Biochemist: The target is GTP cyclohydrolase 1 from candidate phyla bacteria.

Target sequence: MSESPGAIARLVGQLLKELGEDAFREGLERTPDRVEKALRYLTGGYRMEVADILNGALFVEEYDEMVVVKDIDVFSLCEHHLLPFFGKCHVAYMPRKKIVGLSKIPRLVEMYSRRLQVQERLTTQIATTLNEVLQPRGVAVVMEAVHLCMVMRGVEKQNSKAVTSAMLGAFRDRPETRAEFMELIKARGGLQI

Starting binder sequence: DDPYLTKSERARAKLFWLQQAIAIAKALRDEGPSPEREEIYQQLQEMQRRHIEENPDVFPDEQ

In silico complex, binder last:
Amino acid sequence: MSESPGAIARLVGQLLKELGEDAFREGLERTPDRVEKALRYLTGGYRMEVADILNGALFVEEYDEMVVVKDIDVFSLCEHHLLPFFGKCHVAYMPRKKIVGLSKIPRLVEMYSRRLQVQERLTTQIATTLNEVLQPRGVAVVMEAVHLCMVMRGVEKQNSKAVTSAMLGAFRDRPETRAEFMELIKARGGLQI
Amino acid sequence: DDPYLTKSERARAKLFWLQQAIAIAKALRDEGPSPEREEIYQQLQEMQRRHIEENPDVFPDEQ
Repeated sequence: MSESPGAIARLVGQLLKELGEDAFREGLERTPDRVEKALRYLTGGYRMEVADILNGALFVEEYDEMVVVKDIDVFSLCEHHLLPFFGKCHVAYMPRKKIVGLSKIPRLVEMYSRRLQVQERLTTQIATTLNEVLQPRGVAVVMEAVHLCMVMRGVEKQNSKAVTSAMLGAFRDRPETRAEFMELIKARGGLQI
Repeated sequence: DDPYLTKSERARAKLFWLQQAIAIAKALRDEGPSPEREEIYQQLQEMQRRHIEENPDVFPDEQ
């Protein structure tokens, strides 16, 4: 273990002092612990393993239609400002020999999201991991997110969402496959969600 | 397994981040209302509601 429990809280206490505050006043008394726990949560993905998430949930099946898991919540920490970005992630793959339990795809997204991140890298990591593990005909990942650092600074007020994609295999090579995926993730009202 | 946080502490930490994002989104919506800012605010509130519903043992009074 490279860090001890409470180490971040001690650094936060020092930060408050450097900002000119009294870290012991009632309003700040619990702030160091609260901030440490918050940061440990959003960096918990560094301590997760792909094998632990996906292992035992892989199946050999003759399913050859597109699998889509859409509207996966994303909440991550932008490495540039240590401020959150959040939104939705849509993941699809075209099976070859293996499928994965559907509940595991959101967990994989969560693992990579709970790190210091750049949205482009987060999108790519999800796609490449699924491609490597499932060996599918293709993988598609689309992520749309709001970056609070951009909103707080007034950048792109009318277009506050950033959209990134990673298209591998059939989704990269076949426009009709890519178009089908894009149409499926735009659909609303089919499920009462 | 997380060496720093219990399951209950992870649930509360996630709620903390959602609450901070909601406060920012609400302030911005109230300052300059737009359909996009309203959507951002509602999306965050929905994330918070689902999180609370998924953790009734941690948030029993908020059901």

Structural biologist: All structures and binding changes here come from computational prediction, not from lab measurement.

Biochemist: The first design changes Phe16 to Tyr and Ala21 to Ser in helix 1. Phe16 rests against the target's Arg34 and Ala38, and Ala21 against its Phe75. Do these substitutions weaken the interaction?

Structural biologist: No, the predicted interaction tightens, and this becomes the parent sequence. Both residues keep their partners. Each gains a hydroxyl, which may suit a partly exposed position, but the contacts don't explain the gain.

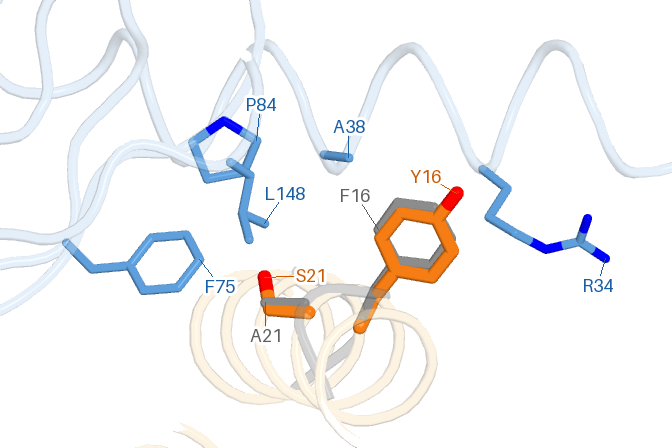
Phe16 to Tyr and Ala21 to Ser near target Arg34, Ala38 and Phe75, with old side chains gray, new ones orange and target residues blue. Only one of the repeated predictions is pictured each time, with dashes for its possible hydrogen bonds; the discussion ignores those that don't recur across predictions.

Biochemist: Next come Arg10 to Ala, Lys14 to Phe and Gly32 to Asn. Arg10 and Lys14 lie against the target's Tyr41, with Arg10 also near its Arg114, while loop residue Gly32 has no steady partner. Would binding be worse or better?

Structural biologist: Better, in the prediction, so all three carry forward. Ala10 still meets Tyr41, Phe14 touches both Tyr41 and Phe75, and Asn32 stays free. Relieved charge repulsion and added aromatic packing could both contribute.

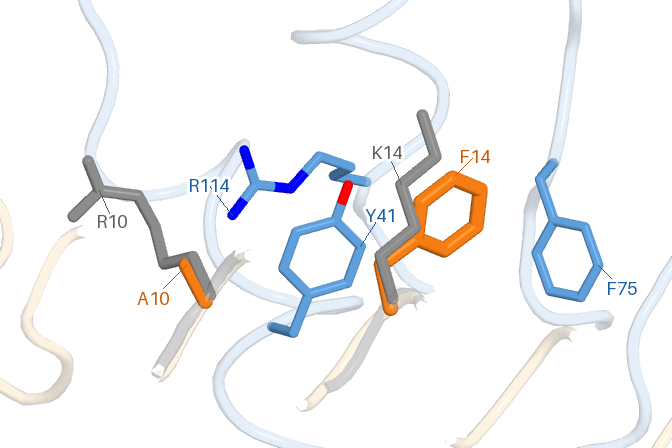
Lys14 to Phe and Arg10 to Ala beside target Tyr41, Phe75 and Arg114.

Biochemist: Phe14 now spans those two rings, and Leu28, further along helix 1, touches the target's Val151. With Phe14 to His and Leu28 to Arg, does the binder hold on as well?

Structural biologist: Yes, about as well by prediction, and the parent sequence stays. His14 keeps both aromatic partners. Arg28 retains Val151 and hydrogen-bonds to its backbone, while binder Arg37 gains a salt bridge to target Glu156. These additions bring no clear net benefit.

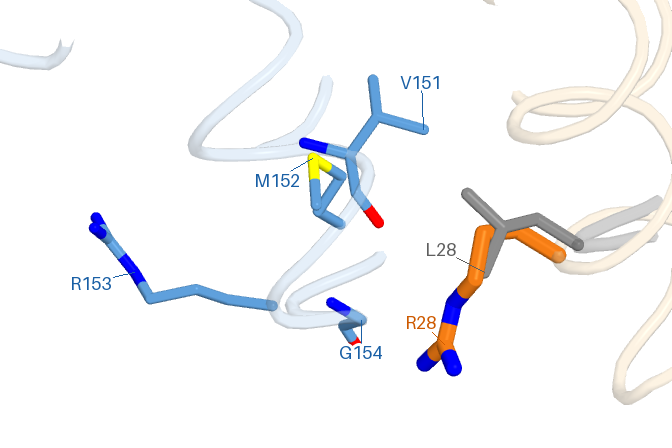
Leu28 to Arg near target Val151 and Met152.

Biochemist: Consider Tyr16 to Trp, with Glu36 to Lys and Arg50 to Ala in helix 2. Tyr16 contacts the target's Arg34 and Ala38, Glu36 grazes its 158–160 loop, and Arg50 pairs with its Asp73, near Lys88. Is this tighter or looser than the parent sequence?

Structural biologist: Far looser, as modelled, and it is dropped. No reliable binding arrangement emerges, so new contacts can't be read. Losing the Asp73 salt bridge is one possible cause.

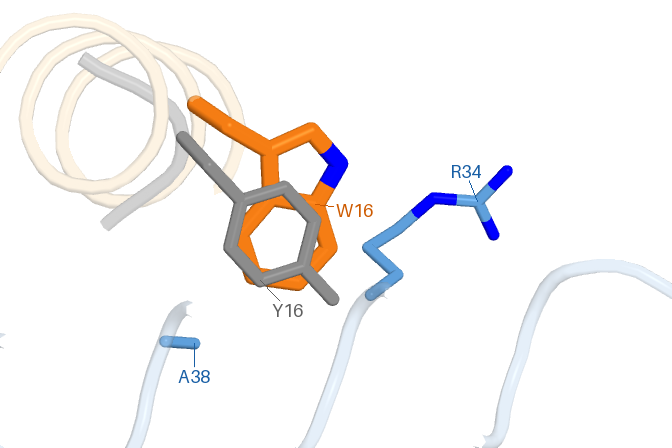
Tyr16 to Trp, overlaid on the parent's pose, with target Arg34 and Ala38.

Biochemist: What about Ala23 to Gly, Leu28 to Ala, Arg37 to Asn and Glu38 to Arg? Leu28 sits on the target's Val151, Arg37 skims its Val151 and Val155, and the other two lack steady contacts. Is the interaction weakened?

Structural biologist: No, it is predicted to tighten, making this the parent sequence. Ala28 only brushes Val151, Asn37 brushes target Lys157, and Gly23 and Arg38 remain unengaged. Binder Ile40 also loses target Phe86. The contacts don't account for the improvement, though a large residue at 28 seems dispensable.

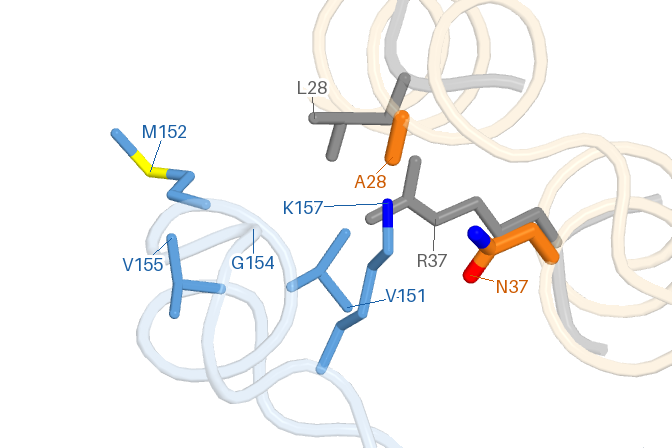
Leu28 to Ala and Arg37 to Asn near target Val151, Val155 and Lys157.

Biochemist: Leu5, in the opening loop, nestles against the target's Lys37, Arg40 and Tyr41. Ala13 meets that same tyrosine, and Glu36 now grazes target Lys157. Would Leu5 to Tyr, Ala13 to Phe and Glu36 to Asp make binding worse or better?

Structural biologist: Much worse, by prediction, so we keep the parent sequence. Tyr5 hydrogen-bonds to the Tyr41 backbone but leaves Lys37, which Phe13 now touches, and Asp36 skims target Ser160. The binder's Asp1 and Asp2 find new salt bridges, but its Glu9 loses the one to Lys37. The two rings may crowd this corner.

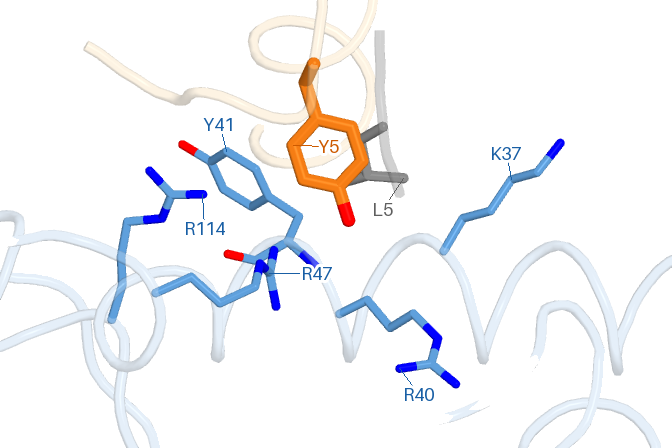
Leu5 to Tyr among target Lys37, Arg40 and Tyr41.

Biochemist: Now take Glu36 to His, Asn37 to Asp and Met47 to Tyr. The first two lightly touch the target's Lys157, while Met47 covers its Asp73, Phe75 and Phe86. Does this hold on as well?

Structural biologist: No, its predicted hold is far weaker, and it is set aside. His36 meets target Asn159 and Ser160, and Asp37 has no steady partner. Tyr47 keeps methionine's partners and hydrogen-bonds to the backbone of target Gly87. A rigid ring might fit less comfortably, but the contacts show no clear cause.

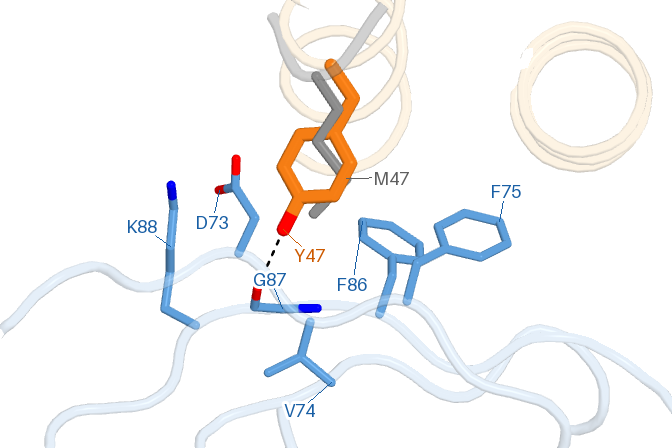
Met47 to Tyr beside target Asp73, Phe75, Phe86 and Gly87.

Biochemist: Another design has Asp2 to Ser, Ala28 to Val, Glu31 to Gln and Glu36 to Arg. Asp2 forms a salt bridge with the target's Arg47, Ala28 and Glu36 skim its Val151 and Lys157 respectively, and Glu31 is free. Tighter or looser?

Structural biologist: Looser, the prediction says, so nothing carries forward. Ser2 gives up the salt bridge, Val28 rests on Val151, and Gln31 stays free. Arg36 hydrogen-bonds to the target's Ser160 backbone but lies against its Lys161. Less favorable electrostatics may outweigh the added contacts.

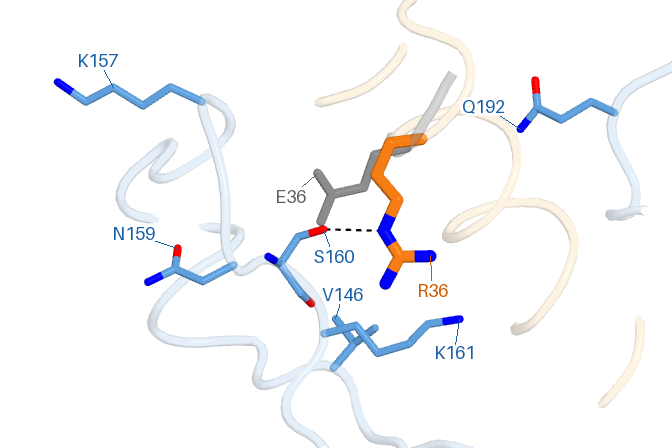
Glu36 to Arg near target Lys157, Ser160 and Lys161.

Biochemist: Trp17, in helix 1, contacts the target's Ala38, Leu42, Phe75, Leu77 and Pro84, and hydrogen-bonds to the Ala38 backbone. Asp2 pairs with target Arg47, and Ala13 touches Tyr41. Do Asp2 to Ile, Ala13 to Met and Trp17 to Ile weaken the interaction?

Structural biologist: Yes, greatly in the model, and the parent sequence stands. Ile17 misses Leu77, Pro84 and the hydrogen bond, and Met13 shifts to target Lys37 and Ala38. Ile2 cannot form the salt bridge, and the opening loop loses packing. Isoleucine probably underfills tryptophan's pocket, though the other substitutions may share the blame.

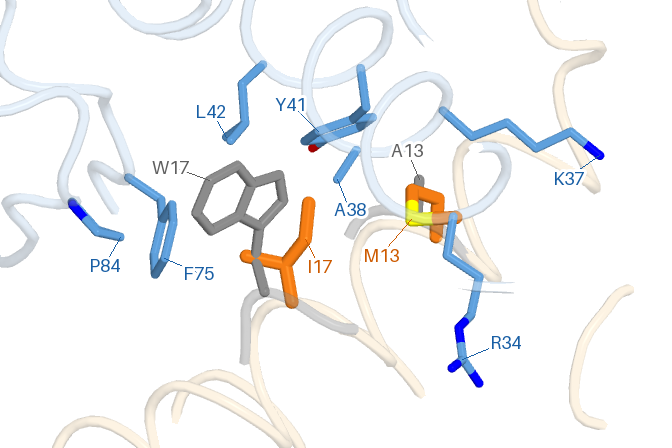
Trp17 to Ile and Ala13 to Met near target Lys37, Ala38, Leu42, Phe75 and Pro84.

Biochemist: Suppose we change Leu5 to Phe, Ala13 to Arg and Asn32 to Glu. Leu5 lies on the target's Lys37, Arg40 and Tyr41, Ala13 on Tyr41, and Asn32 just reaches its Lys157. Worse or better?

Structural biologist: Predicted binding is much worse, so this is discarded. Phe5 loses Lys37, Glu32 has no steady contact, and Arg13 puts positive charge beside Lys37. Binder Glu9 again loses its salt bridge, suggesting that bulk or repulsion disturbs this patch.

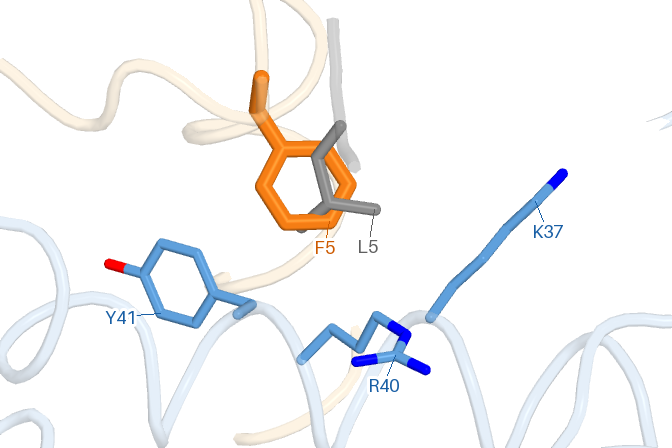
Leu5 to Phe with target Lys37, Arg40 and Tyr41.

Biochemist: In helix 1, Tyr16 leans on the target's Arg34 and Ala38, and Ile24 on its Leu148 and Met152. Does the Tyr16 to Lys, Ile24 to Trp design hold on as well?

Structural biologist: No, it is expected to hold far less well, and is not kept. Lys16 replaces ring packing with a like charge near Arg34. Trp24 keeps Leu148 but trades Met152 for Val151. Repulsion or an oversized side chain could be responsible.

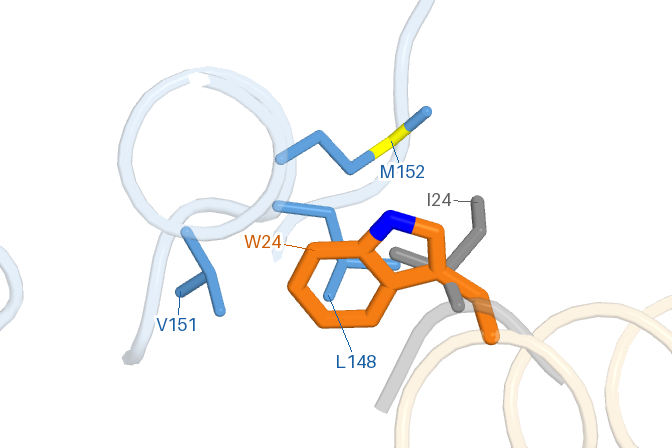
Ile24 to Trp beside target Leu148, Val151 and Met152.

Biochemist: Next are Tyr4 to Phe, Leu5 to Phe, Trp17 to Met and Gln43 to Glu. On the target, Tyr4 touches Arg40 and Arg47, Leu5 the Lys37 patch, Trp17 the pocket by Phe75, and Gln43 Phe86. Tighter or looser?

Structural biologist: Much looser by prediction, leaving the parent sequence in place. Both phenylalanines keep their positions' partners, and Glu43 pairs with target Lys161, but binder Glu9 loses Lys37. Met17, like isoleucine, misses Leu77, Pro84 and the backbone hydrogen bond, again suggesting that the pocket prefers an indole.

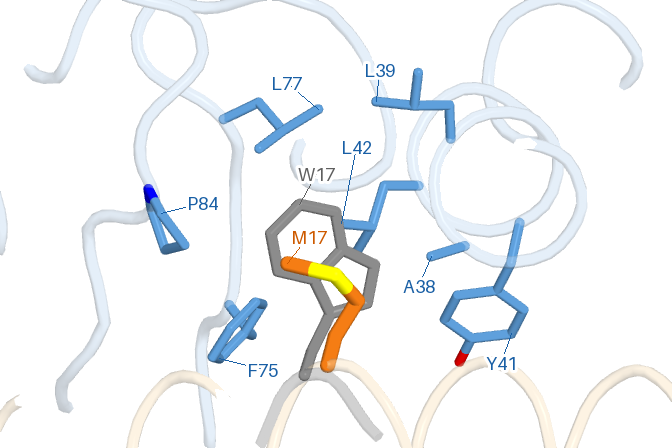
Trp17 to Met among target Ala38, Leu42, Phe75, Leu77 and Pro84.

Biochemist: Phe14 contacts the target's Tyr41 and Phe75, while Glu36 grazes its Lys157, Ile40 meets its Val146 and Leu44 its Phe86. Do Phe14 to Tyr, Glu36 to Ile, Ile40 to Val and Leu44 to Gln weaken the interaction?

Structural biologist: Yes, the modelled interaction weakens, so these are dropped. Tyr14 and Gln44 keep their partners, Ile36 touches target Lys161, and Val40 adds Phe86, which binder Met47 loses. Polar glutamine may be a poorer neighbor for that ring, but no substitution is isolated.

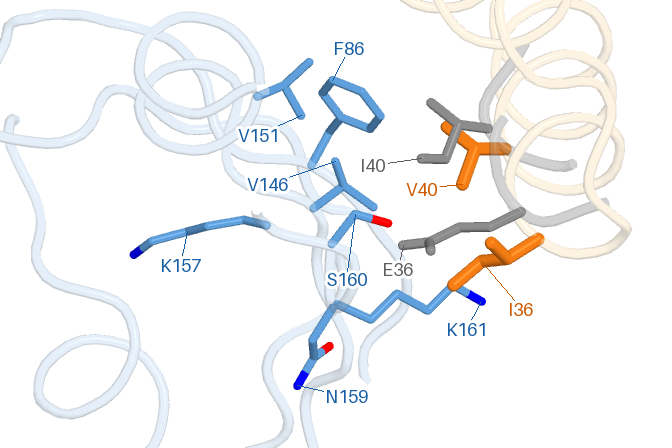
Ile40 to Val and Glu36 to Ile near target Phe86, Val146 and Lys161.

Biochemist: Gln43 and Leu44 both lie on the target's Phe86, and Glu36 skims its Lys157. Would Glu36 to Met, Gln43 to Asn and Leu44 to Phe be worse or better?

Structural biologist: Far worse in the prediction, and we keep the parent sequence. The binder has no dependable placement, so I can only speculate that a shorter residue at 43 and a bulkier one at 44 spoil the fit around Phe86.

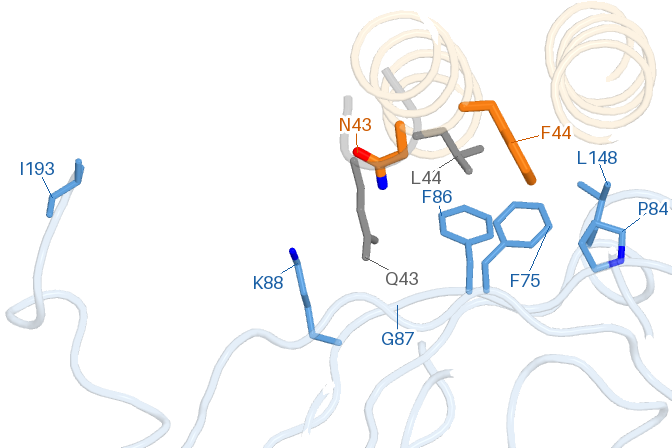
Leu44 to Phe and Gln43 to Asn near target Phe75 and Phe86.

Biochemist: Take Asp2 to Pro, Leu5 to Val and Glu31 to Ile. Asp2 pairs with the target's Arg47, Leu5 contacts its Lys37, Arg40 and Tyr41, and Glu31 has no steady partner. Does this hold on as well?

Structural biologist: No, the computed hold is much weaker, and it goes no further. Pro2 and Ile31 make no steady contact, and Val5 hardly reaches Lys37 and Arg40. Losing both the salt bridge and leucine's reach probably loosens the opening loop.

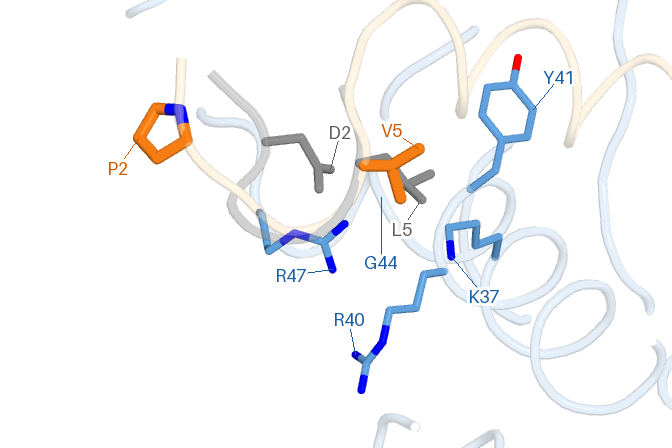
Leu5 to Val and Asp2 to Pro near target Lys37, Arg40, Tyr41 and Arg47.

Biochemist: In helix 2, Glu39 brushes the target's Lys161, and Met47 covers its Asp73, Phe75 and Phe86. Is the Glu39 to Ile, Met47 to Asn design tighter or looser?

Structural biologist: Far looser, as predicted, so it is not adopted. Ile39 has no steady partner, Asn47 retains only Phe75, and binder Trp17 loses its hydrogen bond. Asparagine seems too short and polar to replace methionine.

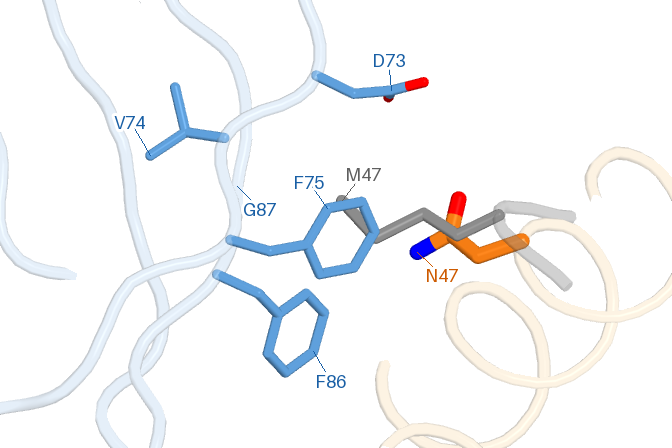
Met47 to Asn beside target Asp73, Phe75 and Phe86.

Biochemist: Which design is best overall?

Structural biologist: The fifth, which includes the substitutions from the first two. It has a confidently modelled interface and is predicted to bind far better than the start.

Its sequence is: DDPYLTKSEAARAFLYWLQQSIGIAKAARDENPSPENREIYQQLQEMQRRHIEENPDVFPDEQ

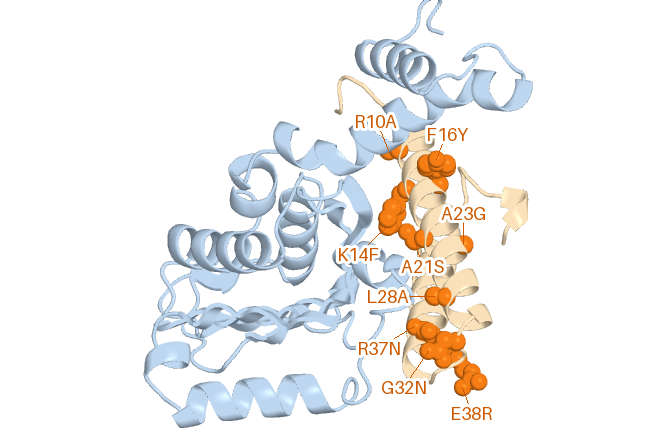
The whole final complex, with the target pale blue, the binder pale orange and side chains that differ from the start as orange spheres.

Biochemist: So what does this target want from a binder?

Structural biologist: Substitutions came in groups, so single-position preferences are inferences. The predictions favor a hydrophobic center: Trp17 filling the pocket by target Phe75 and bonding to the Ala38 backbone, an aromatic at 14 bridging Tyr41 and Phe75, and Tyr16 against Arg34. They favor small residues at 10 and 13, and medium-sized nonpolar ones at Leu5, Ile24, Ile40, Leu44 and Met47.

Around that center, they favor complementary charges, with binder Asp2, Glu9 and Arg50 facing target Arg47, Lys37 and Asp73 respectively. Every design replacing Glu36 also fares worse, despite its light contact. They disfavor shrinking Trp17, putting rings at 5 or 13, and placing positive charge beside the target's Arg34, Lys37 or Lys161.